# Fitting a nanobody to a Bet v I/Major latex protein domain

A tyrosine on a helix near the end of the target chain lay against the CDR3 loop of the starting nanobody, with other helical residues and a terminal tail nearby. The target was a Bet v I/Major latex protein domain-containing protein from Mesangiospermae. All structures and binding effects here were computed, and only experiments could confirm them.

Target sequence: MKEAKTQVTADVGIDSLWKCLSKDLHSILPQVLPNLVQNGEVIEGDGGLGSVILFNFGPDVPNLKYQKEKIVELDESSHRIGLQVIEGGHLDLGFTFYKTSFQLTAISEKQTLVDVVYECETEQTVLPSKTTAGAVACIKGLENYLLSTDAI

Starting nanobody: EVQLLESGGGEVQPGGSLRLSCAASGFSIRDRLMHWYRQAPGKQREWVSTIFTGGETQYASSVKGRFTISRDNAKNTLYLQMSSLRAEDTAVYYCAKPARDPRTGRPITYWGQGTLVTVKP

Backbone model:
């Protein structure tokens, strides 16, 4: 088991960011990262804990078609969500296990700290070069969505 | 209400150029996330280009170096300048605006009606 951590600050409030991340991720990512995500859909469950999300990849993800992620952690009161790849995606890149966890903390009314933890297993000695890029892009995409799509 | 109206499509020879326009109403295009998509006959709609809040741009690999997305805030209009056109660029082109449904707060996308670009074989 290997672990990597990073932090991302988003200039949006925690409640809005949490809703995007925990409820609407599959719908928002194709709109803000169309080069990486063509579409997304909840294919099992009601969108809560244990639900499975299918992401079909966009044109800038060569040699990969899709990834299925299961919500394996979900705590509404603490704003924590964990997503485990169960099919495709990172598992086709040499990982035998791949999980990303997000922990949100309010900095202010309009600023949120996101702690991202990657947990993975691989038989390879060196991790693939793109191991940690997706979650940071995801959070920045959700931030952009919230800042650029106000109701008119 | 939000409306997007594309224009500028037509027939063109291979290697030619066209500029597509998307006139926006009901919102200011300034600093908004906007896309161009296209749909060829018998195919699924595909992403072509994006202009982001800060003005950064992205392009599908199939059009990179040939197409340029831009906007004119004074005219409230999004553009797609297409050059070095090829037969495979034949499609109906759509502009798109990601948004949030004012009734539900859920993600939605506003689409224009599309404008047809035909590149002769």
């Amino acid at each position: 088991m290997k672990e990597a951590k990073t932090q991302v600050t988003a200039d949006v409030g925690i409640d809005s960011l949490w809703k995007c991340l925990s409820k609407d991720l599959h719908s928002i990512l194709p709109q803000v990262l169309p080069n990486l995500v063509q579409n997304g859909e909840v294919i099992e469950g009601d969108g809560g804990l244990g639900s499975v999300i299918l992401f079909n990849f966009g044109p800038d993800v060569p040699n990969l078609k899709y990834q299925k992620e299961k919500i394996v952690e979900l705590d509404e009161s603490s704003h924590r969500i964990g997503l485990q790849v169960i099919e495709g995606g990172h598992l086709d890149l040499g990982f035998t296990f791949y999980k990303t966890s997000f922990q949100l903390t309010a900095i202010s009314e309009k600023q949120t700290l996101v702690d991202v933890v990657y947990e993975c297993e691989t038989e390879q000695t060196v991790l693939p070069s793109k191991t940690t890029a997706g979650a940071v892009a995801c959070i920045k995409g959700l931030e952009n969505y919230l800042l650029s799509t106000d109701a008119i | 209400e939000v409306q997007l109206l594309e224009s500028g499509g037509g027939e063109v020879q291979p290697g030619g150029s066209l500029r597509l326009s998307c006139a926006a109403s009901g919102f200011s295009i300034r600093d908004r996330l906007m896309h161009w998509y296209r749909q060829a006959p018998g195919k699924q709609r595909e992403w072509v280009s994006t202009i982001f809040t800060g003005g950064e741009t992205q392009y599908a690999s199939s059009v990179k170096g040939r197409f340029t997305i831009s906007r004119d805030n004074a005219k409230n209009t999004l553009y797609l300048q297409m050059s070095s056109l090829r037969a495979e660029d034949t499609a109906v082109y759509y502009c798109a605006k990601p948004a949030r449904d004012p009734r539900t707060g859920r993600p939605i996308t506003y689409w224009g009606q599309g404008t047809l670009v035909t590149v002769k074989p």

Numbering ran sequentially along each chain, without an antibody scheme. Each mutant was compared with the baseline, the best design up to that point.

## 1. Positions 100 and 107

The first mutant combined R to V at position 100 with P to Y at position 107, both in CDR3. R100 had touched target Y145, L146 and the T149 backbone, and P107 target D24, S27, I28 and Y145. The pair was predicted to impair binding severely. No reliable pose emerged to explain why.

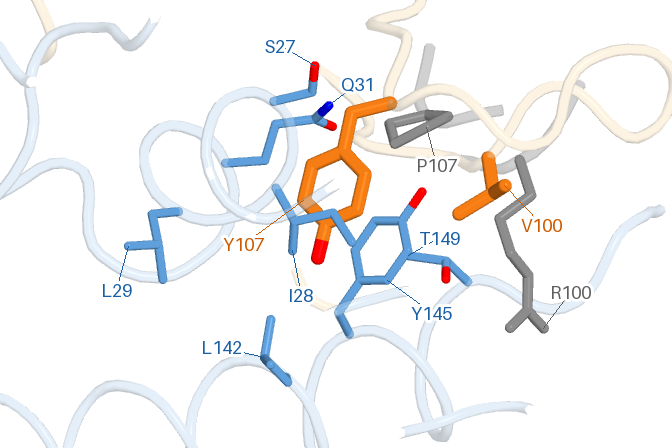
R to V at position 100 and P to Y at position 107, overlaid on the earlier pose near target I28 and Y145, with old side chains gray, new ones orange and target residues blue. Each close-up shows one of several predicted models, with close polar atoms joined by dashes; a bond that most other predictions lack is treated as absent in the text.

## 2. Position 52

In CDR2, F to H at position 52 replaced a ring that grazed target V32 and N144. Predicted binding was essentially unchanged. Histidine grazed the same residues, suggesting that neither ring contributed much.

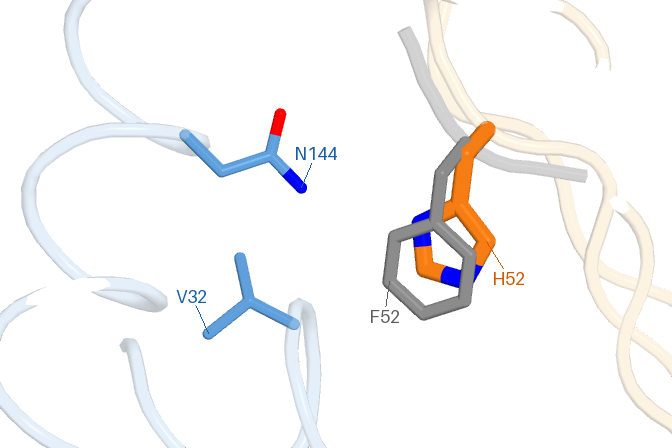
F to H at position 52, beside target V32 and N144.

## 3. Position 109

T to I at position 109 altered a CDR3 residue that scarcely reached target Q31. The change was predicted to improve binding and entered the baseline. Isoleucine rested against Q31, probably because its larger, nonpolar side chain filled the gap.

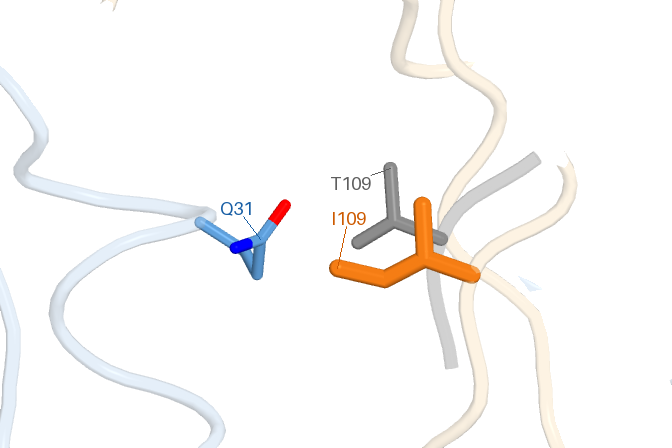
T to I at position 109, beside target Q31.

## 4. Position 109

I to V at position 109 shortened the side chain now lying against target Q31. The predicted effect was neutral, and isoleucine stayed. Valine kept the contact, so either branched hydrophobic residue seemed sufficient.

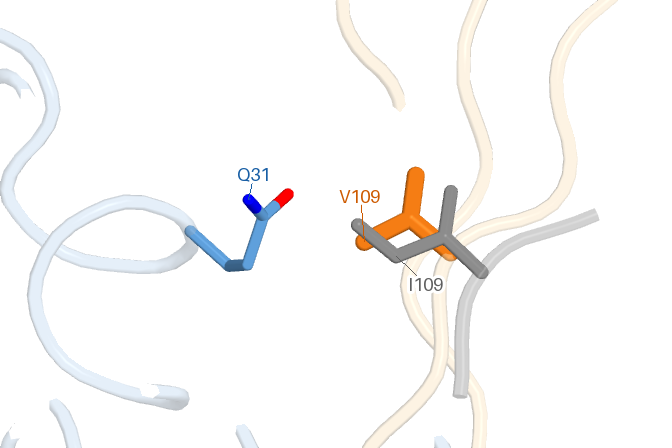
I to V at position 109, beside target Q31.

## 5. Positions 56 and 106

E to I at position 56, in CDR2, accompanied R to N at position 106, in CDR3. E56 had no lasting target contact, while R106 formed a salt bridge with target D24. The result was a predicted gain, and both changes were kept. N106 and the binder's G105 backbone hydrogen-bonded to target K19, although binder P107 lost target Y145. I56 found no steady partner. Removing a positive charge near K19 may have helped, but neither change was tested alone.

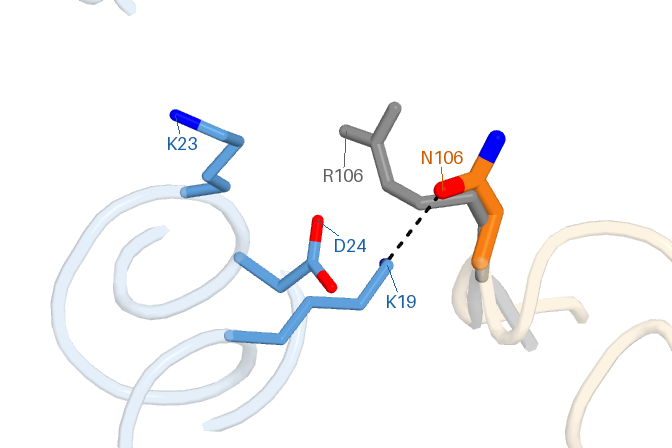
R to N at position 106, with target K19, K23 and D24.

## 6. Position 58

Q to S at position 58 trimmed a CDR2 residue that brushed target P34 and N35. Expected affinity held level, and the baseline stood. Serine brushed only N35, consistent with a peripheral position.

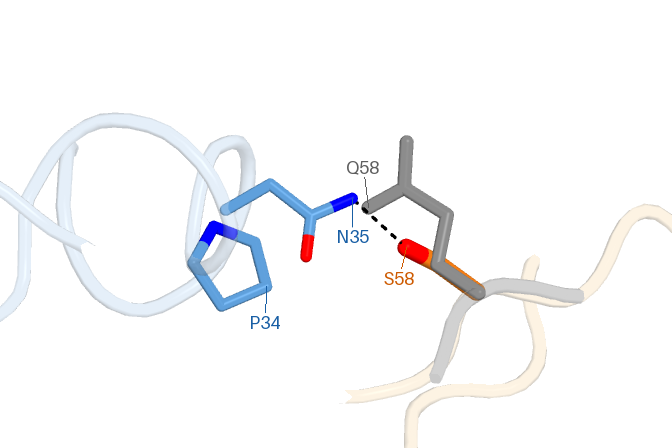
Q to S at position 58, near target P34 and N35.

## 7. Position 107

P to Y at position 107, now alone, replaced the proline nestled against target D24, S27 and I28. It was predicted to weaken binding greatly. Tyrosine kept those neighbours, hydrogen-bonded to D24 and reached target Y145, but the pose shifted. Binder R32 lost its salt bridge to target D150, and binder H35 lost target Q31. These losses apparently outweighed the new contacts.

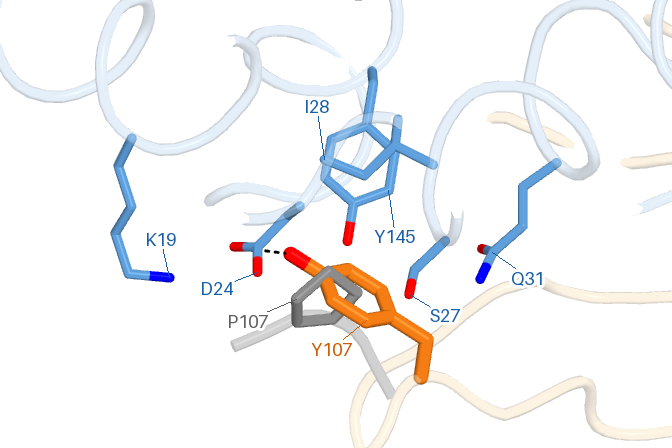
P to Y at position 107, among target D24, S27, I28 and Y145.

## 8. Position 32

In CDR1, R to I at position 32 replaced the salt-bridge partner of target D150. The predicted effect was negative. Isoleucine lay against target S148, and neighbouring binder L33 gained contacts, but binder H35 parted from target Q31. Nonpolar packing probably could not compensate for the missing charge pair.

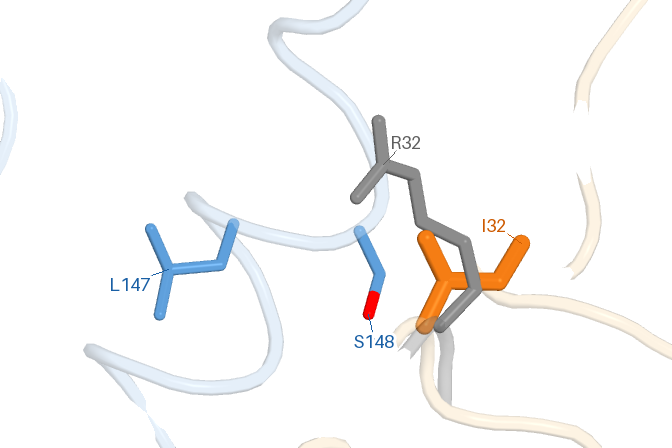
R to I at position 32, near target L147 and S148, with the old binder overlaid on the new pose.

## 9. Position 98

P to T at position 98 exchanged a CDR3 proline resting on target Q31. This was expected to reduce affinity. Threonine added a hydrogen bond to Q31, but binder H35 lost its own, and the binder's A99 backbone let go of target Y145. Proline's rigidity may have supported those bonds.

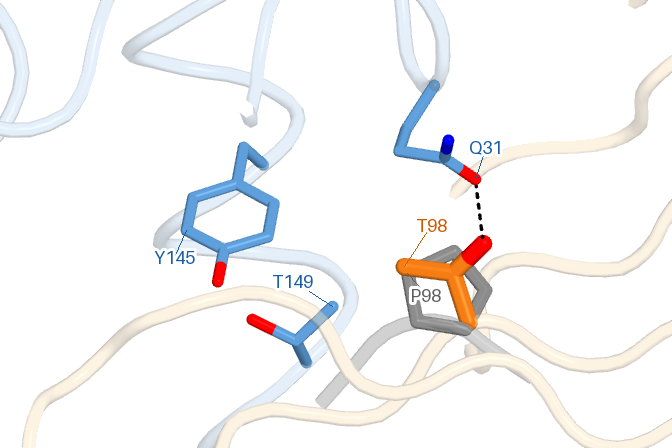
P to T at position 98, with target Q31, Y145 and T149.

## 10. Positions 32 and 100

This mutant paired R to K at position 32 with R to E at position 100. R32 had bridged to target D150, and R100 had lain along target Y145 and L146. A large predicted loss followed. Both new residues merely skimmed the target, and binder N106 lost target K19. Glutamate near the acidic D150 may have been unfavourable, though the two effects could not be separated.

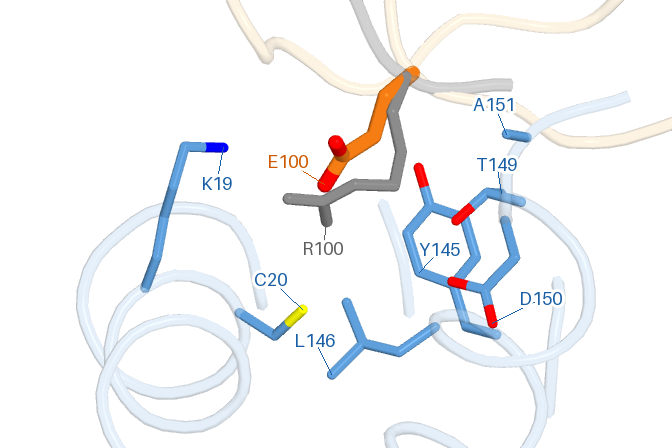
R to E at position 100, with target K19, Y145, L146 and D150.

## 11. Position 102

P to R at position 102 replaced a CDR3 proline touching the target's last residue, I152. The change was predicted to strengthen binding and was carried forward. R102 lay against target A151 and I152 and hydrogen-bonded to both backbones, while binder K97 gained a salt bridge to target D150. Unlike proline, arginine has a backbone NH and a long hydrogen-bonding side chain, which plausibly helped the loop pair with the tail.

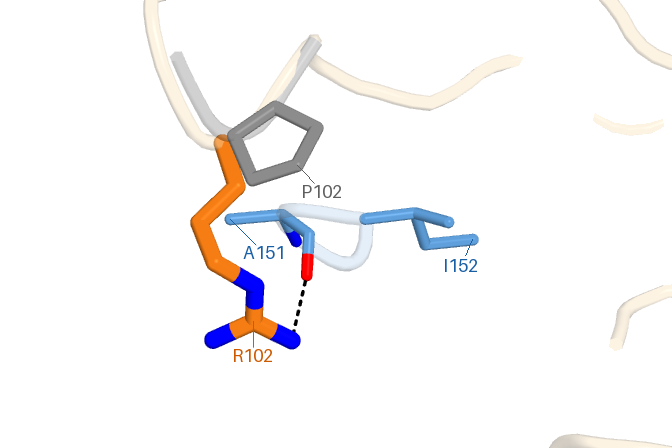
P to R at position 102, beside target A151 and I152.

## 12. Position 105

G to Y at position 105 added a ring where CDR3 had only faint contact with target K19 and D24. Predicted binding stayed about the same, so glycine remained. Tyrosine touched target K19 and A151, with a backbone hydrogen bond to K19, but binder R100 lost A151, perhaps an even trade.

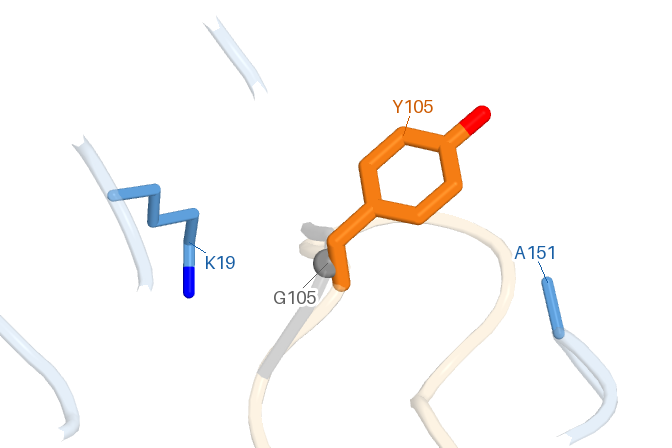
G to Y at position 105, near target K19 and A151.

## 13. Position 100

R to L at position 100 replaced an arginine that by now touched target Y145 and A151, hydrogen-bonded to T149, and paired backbones with D150 and I152. It was predicted to impair binding. Leucine retained only Y145, and binder K97 lost target D150. A shorter, nonpolar side chain seemed unable to hold the tail.

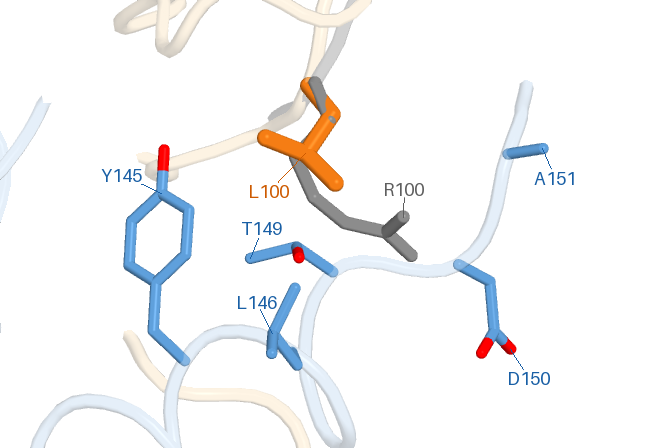
R to L at position 100, with target Y145, T149 and D150.

## 14. Position 35

H to Q at position 35 changed the CDR1 residue that leaned on target Q31 and hydrogen-bonded to it. The outcome was a predicted loss. Glutamine bonded to the Q31 backbone, but neither it nor binder L33 packed against Q31. The flat histidine ring probably gave a closer fit.

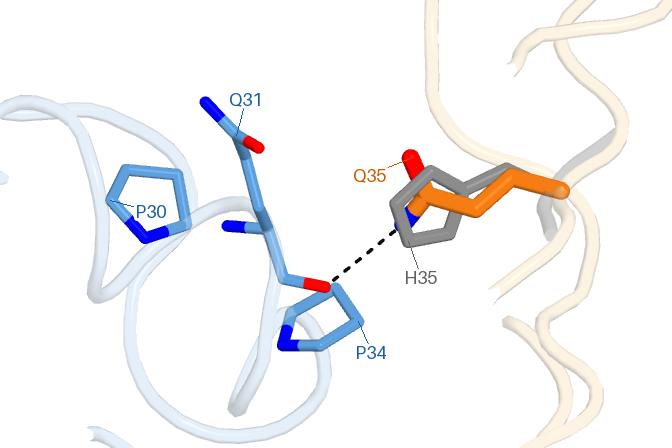
H to Q at position 35, near target P30, Q31 and P34.

## 15. Position 101

D to T at position 101 altered a CDR3 residue that hardly met target I152. The predicted effect was strongly negative. Threonine's equally faint contacts did not explain this. Elsewhere, binder H35 lost its hydrogen bond to target Q31 and binder K97 its bridge to target D150, so aspartate may have helped shape the loop.

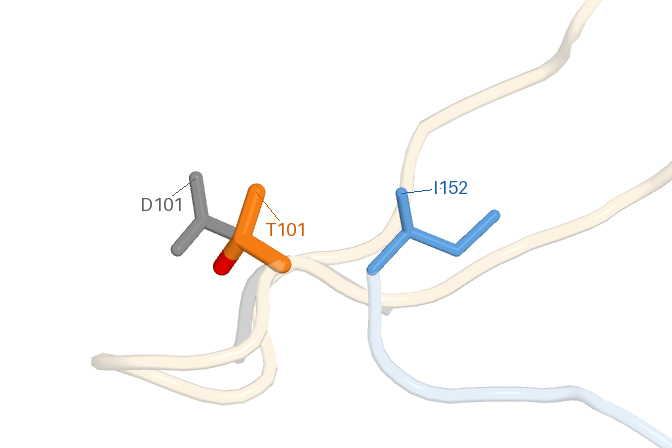
D to T at position 101, beside target I152.

## 16. Position 100

R to W at position 100 put an aromatic residue in place of the arginine spanning target Y145 and the tail. This was expected to reduce affinity sharply. Tryptophan lay along the tail and kept the backbone pairing, but lost target Y145 and the hydrogen bonds to target T149. As with leucine, hydrophobic surface seemed a poor substitute for arginine's polar tip.

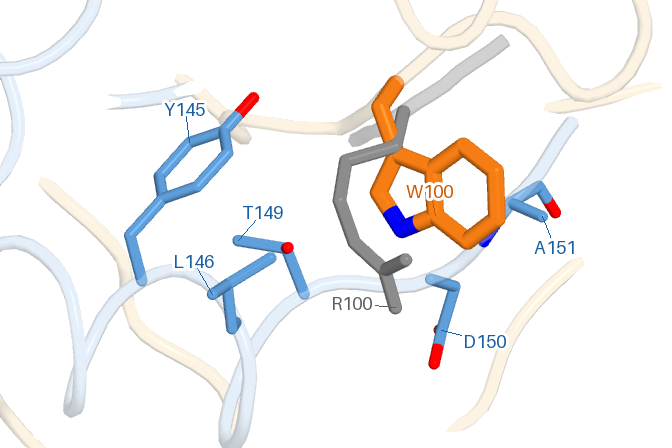
R to W at position 100, with target Y145, T149, D150 and A151.

## 17. Position 107

P to N at position 107 placed a small polar residue where proline met target D24, S27 and I28. The predicted loss was large. Asparagine hydrogen-bonded to target D24 and Y145, but binder H35 and N106 lost their bonds to target Q31 and K19, respectively. Together with the tyrosine mutant, this suggested that proline's constraint on the loop mattered more than extra local bonds.

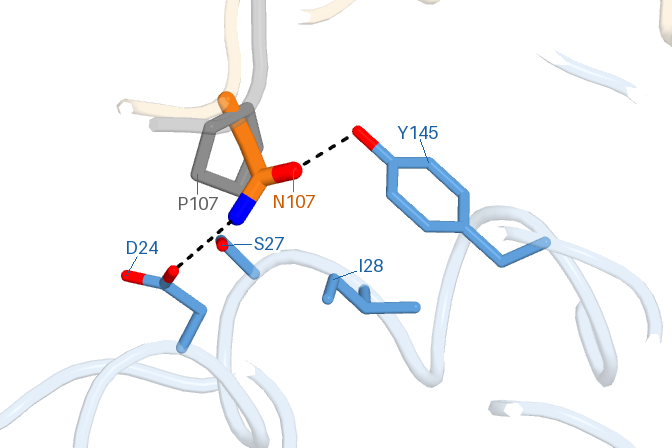
P to N at position 107, among target D24, S27, I28 and Y145.

## The resulting design and the target's preferences

Mutant 11 was the best overall, predicted to bind far more strongly than the start. It carried E to I at position 56, P to R at position 102, R to N at position 106 and T to I at position 109.

Final nanobody: EVQLLESGGGEVQPGGSLRLSCAASGFSIRDRLMHWYRQAPGKQREWVSTIFTGGITQYASSVKGRFTISRDNAKNTLYLQMSSLRAEDTAVYYCAKPARDRRTGNPIIYWGQGTLVTVKP

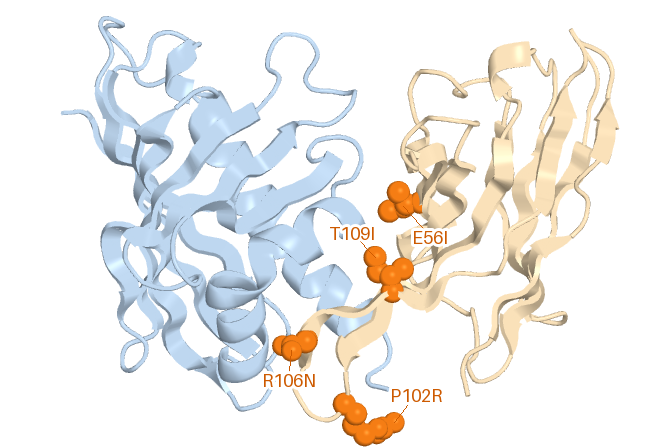
The final complex, with the target pale blue, the binder pale orange and side chains that differ from the start as orange spheres.

The predictions favoured a binder that held both the helical surface and the tail. Along the tail, they favoured arginines at binder positions 100 and 102, with binder R32 and K97 balancing target D150. Around target Q31, they preferred histidine at 35, proline at 98 and a branched hydrophobic residue at 109. Proline at 107 suited the surface around target I28. Binder N106 offered target K19 a neutral partner, though its benefit was never isolated, and framework W47, never varied, covered target P34, N35 and P59.

Binder positions 52, 58 and 105 tolerated the changes tried. The predictions argued against hydrophobic replacements for R32 or R100, against treating D101 as dispensable because it made little contact, and against giving up P98 or P107 for a new hydrogen bond.